Editing a minibinder against an actinomycete methyltransferase domain

The target is a methyltransferase domain-containing protein from Actinomycetes. The site spans a helix, a neighbouring strand, nearby loops and part of a proline-rich tail. All structures and changes in binding described here are computed, and none is measured.

Target sequence: MEQREGYAPGWSDDVLSMMGRRKAGDRAAFVLPFLAHAARLVDVGCGPGSITAGLAQAAPTVSVLGVDREDSQVALAREGARAAGATNVEFEQGSAYDLPVADRNVDVVFAHAVFEHLADPVRALVEFGRVLRPGGVVAVSSSDWSHAQLDPFDEEVEQALEGHYLLRRRAGGDPFMGSVLAGLVADAGFVDVVAQRADRVDMAYDELARYVGARVHAALDDSAPDATPADLEQLQRAAQAAQRWASRRGRFTQCWVEVTARWPLRTGAPPSPAPTPPAPTRRR

Starting binder sequence: MKIRRYGDHLLLIFRTRSGRKVEVAIFEPRPDRYYVLVEVEGEKLLRYYIGLSTRELIELIEELEEE

The predicted pose of the binder on its target:
Amino acid sequence: MEQREGYAPGWSDDVLSMMGRRKAGDRAAFVLPFLAHAARLVDVGCGPGSITAGLAQAAPTVSVLGVDREDSQVALAREGARAAGATNVEFEQGSAYDLPVADRNVDVVFAHAVFEHLADPVRALVEFGRVLRPGGVVAVSSSDWSHAQLDPFDEEVEQALEGHYLLRRRAGGDPFMGSVLAGLVADAGFVDVVAQRADRVDMAYDELARYVGARVHAALDDSAPDATPADLEQLQRAAQAAQRWASRRGRFTQCWVEVTARWPLRTGAPPSPAPTPPAPTRRR
Amino acid sequence: MKIRRYGDHLLLIFRTRSGRKVEVAIFEPRPDRYYVLVEVEGEKLLRYYIGLSTRELIELIEELEEE
Repeated sequence: MEQREGYAPGWSDDVLSMMGRRKAGDRAAFVLPFLAHAARLVDVGCGPGSITAGLAQAAPTVSVLGVDREDSQVALAREGARAAGATNVEFEQGSAYDLPVADRNVDVVFAHAVFEHLADPVRALVEFGRVLRPGGVVAVSSSDWSHAQLDPFDEEVEQALEGHYLLRRRAGGDPFMGSVLAGLVADAGFVDVVAQRADRVDMAYDELARYVGARVHAALDDSAPDATPADLEQLQRAAQAAQRWASRRGRFTQCWVEVTARWPLRTGAPPSPAPTPPAPTRRR
Repeated sequence: MKIRRYGDHLLLIFRTRSGRKVEVAIFEPRPDRYYVLVEVEGEKLLRYYIGLSTRELIELIEELEEE
């Protein structure tokens, strides 16, 4: 644990930074290069704050704010950060559409696994632009179920997943958000947009089946008043398929698309060339 | 070429003339205005396009096929 004489400078900021990079994990690695000269970062949709605390430890000179719309998540995040000894991090309740941050007040906005759930991702990007200083960075990532790797993949797995996609769309989200995220970011006025895939193990194959089944069953029990008879029939089939799928063995690797971009240095500046290839000049 | 539909998203899968696999994800957020995300085998970064018309989309796919 701790001991004054047994620990030389190795328990310094350098050691704590290394430990924070491990907690930030592979999900936040793509934002780390932008933190070397940042003073402030906001983590939007921080959940219980494990990634947020990891970012704070990986970049001890950065003031980190985690924001989540759920007070219970904020409470968990505060407890977790105290337990991890992360001192350059705070948490607040807030919305991706109305962050508790003043105009032009942060250097980096980070959001992992948020955009696929948003009914209005454009409005969130406008808000991210509001809080960023000129030249500030957005770093966002979303899953893309169109590139999920499932083996085996057959009609049973597909039928279950179609129920999951239906529920995501009914909630106003997009299960294929990773495919449009770079376009949305560029269209919102961000420049120097860079996108890449990152394949990740989100959960075990059978865990996914149980997760999908639980989501579909909850929706059927809720008796959603705006569901059509066809939607209900699809959800019932998905529930049966997920139940049969849950006893099967297999592999699941989720596709994530990671996007970084910069807020322009000045209003009205010509757009910087897109990475490869640039956006067409007749976008509109 | 394979074509798959994912709701309002279309995925095209093919190989270029040089034999590289290409996946093109297409979304039309506004009429005749496409967002396109392209993955090319061997390239680490994804290519993206916004505001393409249908004609420009066809030209892009044709250019990709010739790579």

The binder has 67 residues, so every higher residue number belongs to the target. At the start, binder Y35, Y48 and I50 rest on the target helix around G183, while L46 makes a backbone hydrogen bond with A195 in the target strand. Binder Y6, H9 and L11 meet the loops carrying H147 and F176. Each round edits the best design so far, called the reference.

The first round makes R4A, in the binder's first strand. The predicted verdict is strongly destabilizing for binding. R4 only grazes target F153, yet the alanine variant cannot be placed reliably on the target. So faint a contact does not explain the loss, and the reference stays.

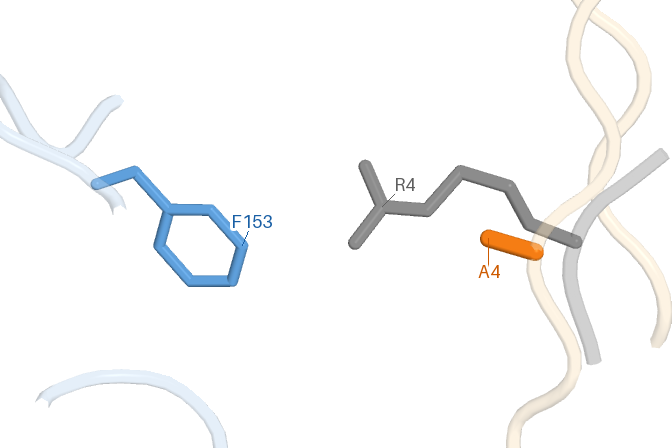
R4A near target F153, with the old side chain in gray, the new one in orange and target residues in blue. Throughout, dashed lines are the polar contacts of just the one model drawn; only those that persist from model to model count as bonds in the text.

The next round makes A25S, in the third strand, and modelling places it above the reference. Alanine just brushes target S179, whereas serine hydrogen-bonds to it. The likely benefit is a polar partner for the target's hydroxyl at little cost in space. A25S is carried forward.

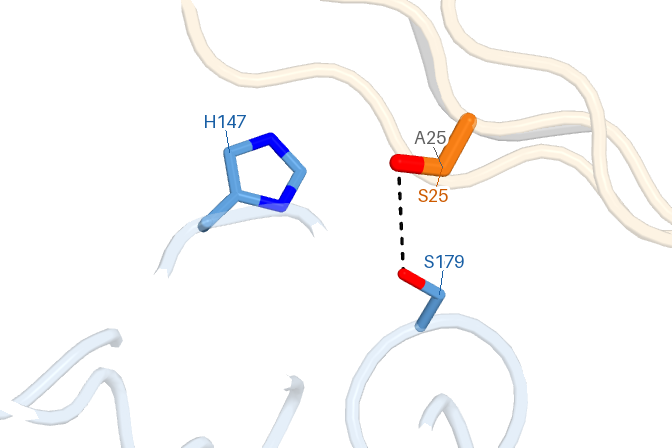
A25S with target H147 and S179.

E23D in the third strand comes together with I50V in the fifth, and the pair strengthens the predicted association. D23 keeps the hydrogen bond to target H147 but gives up glutamate's packing against it. V50 still rests on G183 but no longer reaches A186 or D187. Shorter side chains may fit more comfortably here, though neither edit can be credited alone. Both are kept.

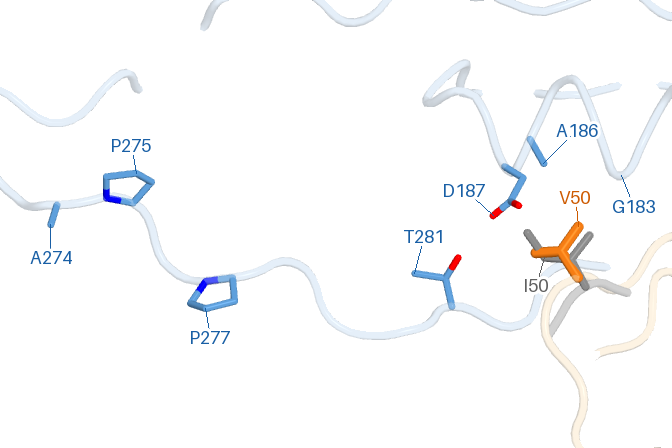
I50V with target G183, A186, D187 and nearby tail residues.

On making E56Y, in the binder's helix, predicted binding suffers badly. E56 has no lasting contact with the target, and the tyrosine variant finds no dependable docking position. The contacts offer no explanation, and the edit is dropped.

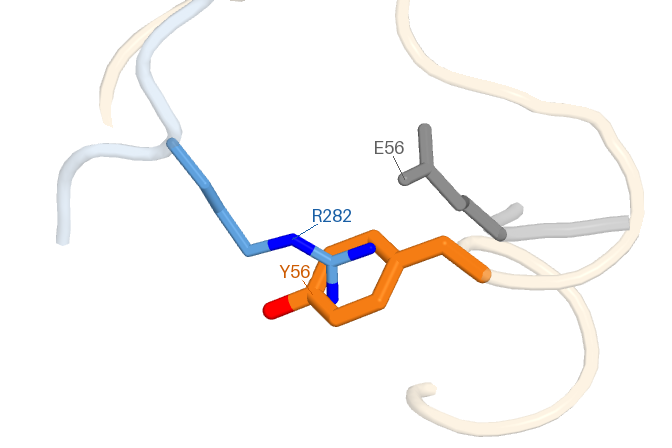
E56Y near target R282, with the variant overlaid on the earlier design's pose.

With F27S, L37I, L45Q and L52E in place, binding is expected to be weaker than for the reference. Serine at 27 nearly loses the contact that phenylalanine makes with target V180. I37 and Q45 keep their predecessors' contacts with S179 and V194, and position 52 stays off the interface. The binder shifts, gaining a salt bridge from R30 to D187, while H9 loses its hydrogen bond to S179 and its packing on D174. Thinner coverage around V180 may be the cost. None of the edits is kept.

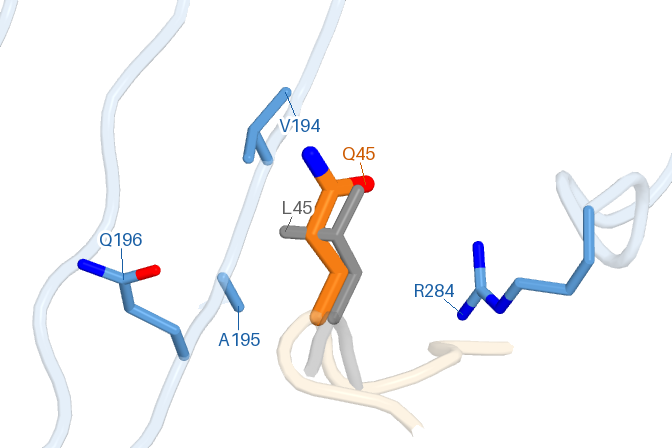
L45Q with target V194, A195, Q196 and R284.

The following round combines S25L, E39Q and Y48D, and the computed verdict is sharply destabilizing. In the reference, S25 now sits only loosely against target H147, S179 and R197, E39 forms a salt bridge with R197, and Y48 covers A182, A186 and V193. The variant has no reliable placement. Added bulk at 25, lost charge at 39 and a carboxylate facing a nonpolar patch could each be responsible. The reference stands.

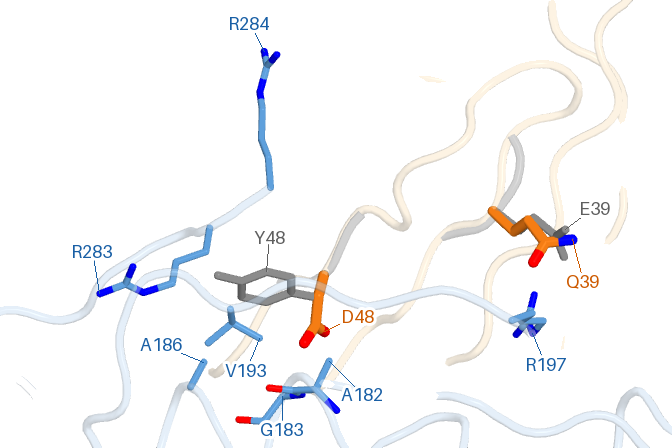
Y48D and E39Q with target A182, A186, V193 and R197, overlaid on the earlier design's pose.

H9F and L45R together land far below the reference in the prediction. H9, in the second strand, hydrogen-bonds to target D174 and S179. Phenylalanine packs on F176 and S179 but can make neither bond. R45, in a loop, touches V194 as leucine does. The binder moves and picks up other contacts, but losing the histidine's bonds is a plausible cause of the decline. The pair is discarded.

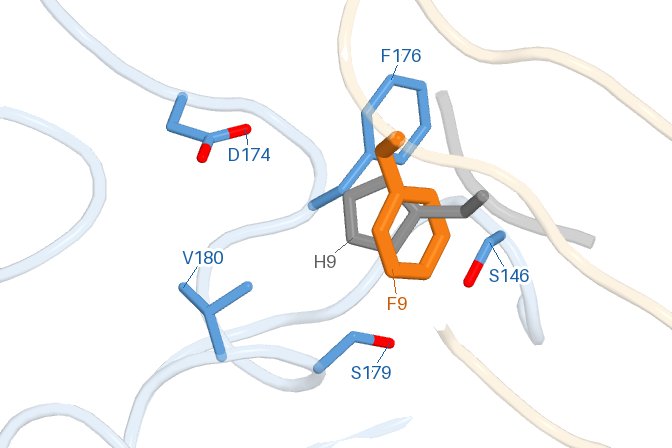
H9F with target S146, D174, F176, S179 and V180.

The set L11K, Y35W, R47N and Y48N greatly weakens the modelled association. Beforehand, L11 lies against target H147, Y48 covers its nonpolar patch, and R47 has no steady partner. Y35 packs along V180, L184 and D187 and hydrogen-bonds to D187. Afterwards, no convincing complex forms in the model. Tryptophan lacks the tyrosine hydroxyl, and lysine and asparagine are poor substitutes for nonpolar packing, but the blame cannot be divided. All are dropped.

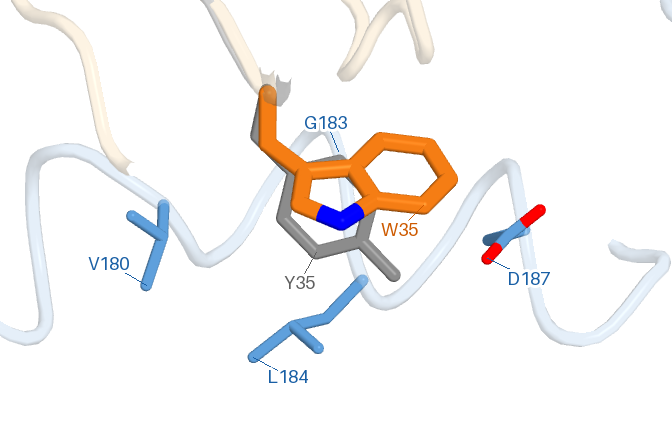
Y35W with target V180, G183, L184 and D187, overlaid on the earlier design's pose.

For K44Y, in the loop beside the target strand, predicted binding suffers. Lysine skims target A195 and Q196. Tyrosine skims these and R197 as well, and the binder shifts. The ring gains no firm packing, which may leave nothing to offset the displacement. K44 stays.

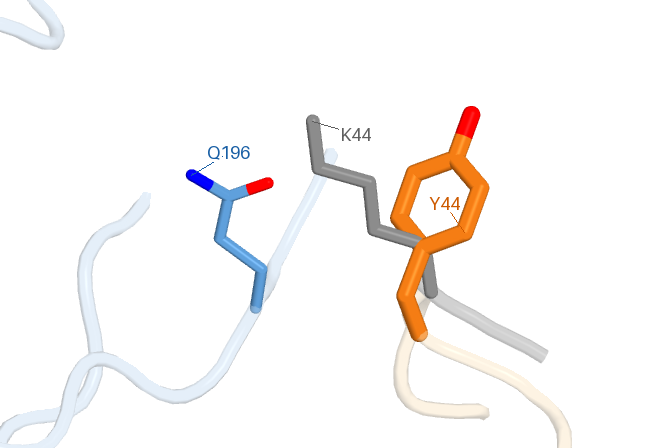
K44Y beside target Q196.

With D8E, E39D and L45R in place, computed binding is stronger than for the reference. The longer E8 reaches from its loop to make light contact with target R169. D39 preserves the salt bridge and packing with R197, R45 still rests on V194, and the binder settles somewhat differently. These small contact changes do not single out a cause, and all three edits are carried forward. Since L45R is tolerated here, H9F becomes the likelier culprit in their earlier pairing.

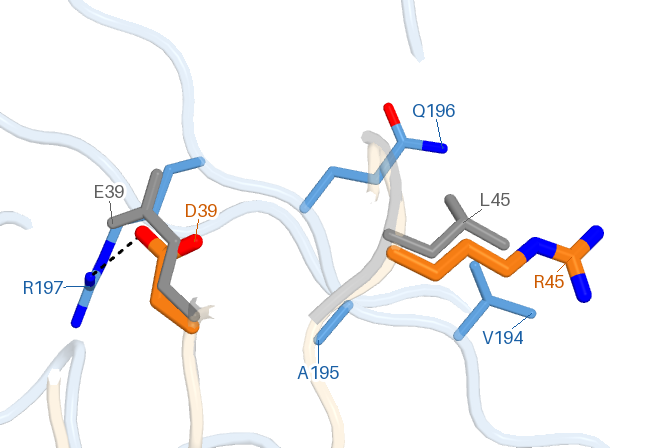
L45R and E39D with target V194, A195, Q196 and R197.

Next come K21R, D39E and R45L, with a predicted verdict of neutral for binding. Position 21 remains away from the target, and the restored E39 and L45 make the same contacts with R197 and V194. Undoing two of the previous edits costs nothing evident, which hints that D8E matters, although it is never tried alone. The reference is unchanged.

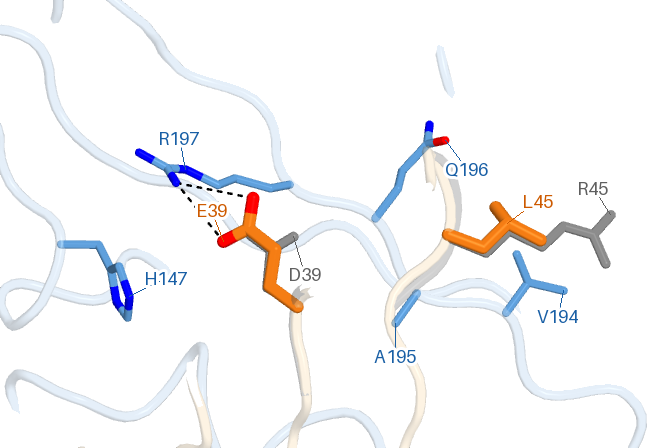
R45L and D39E with target H147, V194, A195, Q196 and R197.

Modelling puts G7P with E63L far below the reference. Proline, like glycine, only brushes target R169 and F176. In the binder's helix, L63 packs on P280 in place of glutamate's faint contact with R284. The binder shifts and gains some contacts, including the S25 hydrogen bond to S179, but H9 loses D174 and Y35 loses V180. Proline may distort the loop that positions H9, though the edits are not separated. Neither is kept.

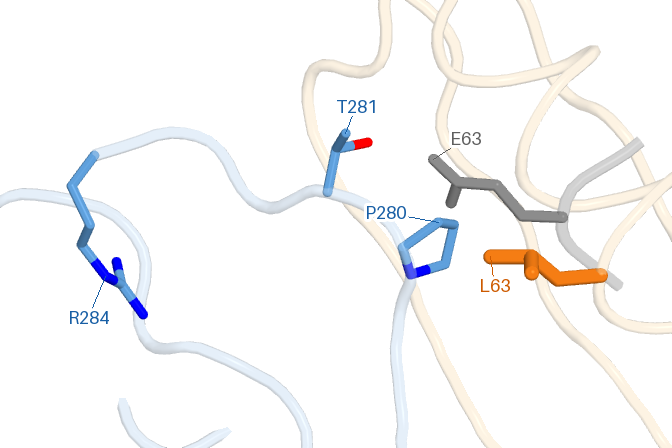
E63L with target P280, T281 and R284.

Together, F27K, P29S, T54S and E65K strengthen the expected association. K27 keeps phenylalanine's packing on target V180 and adds a salt bridge to D174, as the binder adjusts its position. Lysine suits this spot because its carbon chain can lie on the valine while its charged tip meets the aspartate, and the serine tried earlier offers neither feature. The other edited positions have no steady target contact. F27K is thus the likeliest contributor, without being isolated, and all four are carried forward.

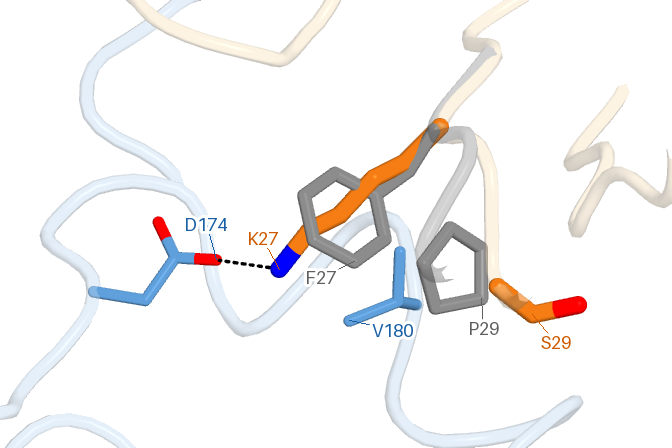
F27K and P29S with target D174 and V180.

With D39E and L60F, predicted binding is essentially unaffected. E39 retains the salt bridge to target R197 but not the packing, and position 60 in the helix stays clear of the target. Either acid appears to serve at 39, and the reference is retained.

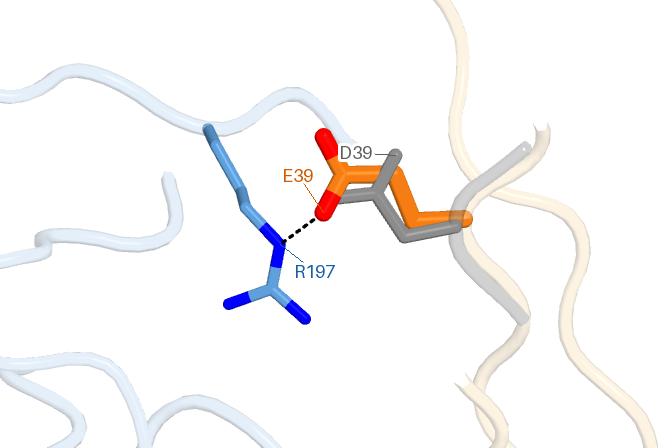
D39E with target R197.

The best design overall carries D8E, E23D, A25S, F27K, P29S, E39D, L45R, I50V, T54S and E65K. It is predicted to bind far better than the starting design, with a confidently modelled interface.

Final binder sequence: MKIRRYGEHLLLIFRTRSGRKVDVSIKESRPDRYYVLVDVEGEKRLRYYVGLSSRELIELIEELKEE

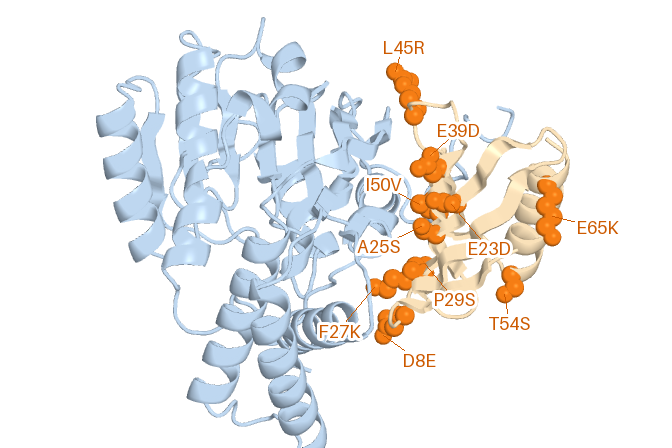
The final complex, with the target in pale blue, the binder in pale orange and side chains that differ from the start as orange spheres.

The predictions favor polar partners around target D174, S179 and H147: histidine at binder position 9, lysine at 27, serine at 25 and aspartate at 23, although the serine's hydrogen bond comes and goes. They favor an acid of either length at 39, facing R197. Along the target helix, the best design keeps tyrosines at 35 and 48, with L37 on S179 and a compact valine at 50 on G183. It also retains Y6 and L11 against the loops, the L46 backbone bond to A195, and contacts with the tail, including a salt bridge from E63 to R282. Position 45 accepts leucine or arginine.

The predictions argue against R4A, E56Y and K44Y, even though those positions make little or no target contact. More tentatively, because these edits come in groups, they argue against removing hydrogen bonding at 9, shrinking 27, adding bulk at 25, neutralizing 39, replacing the tyrosines at 35 and 48, or putting proline at 7.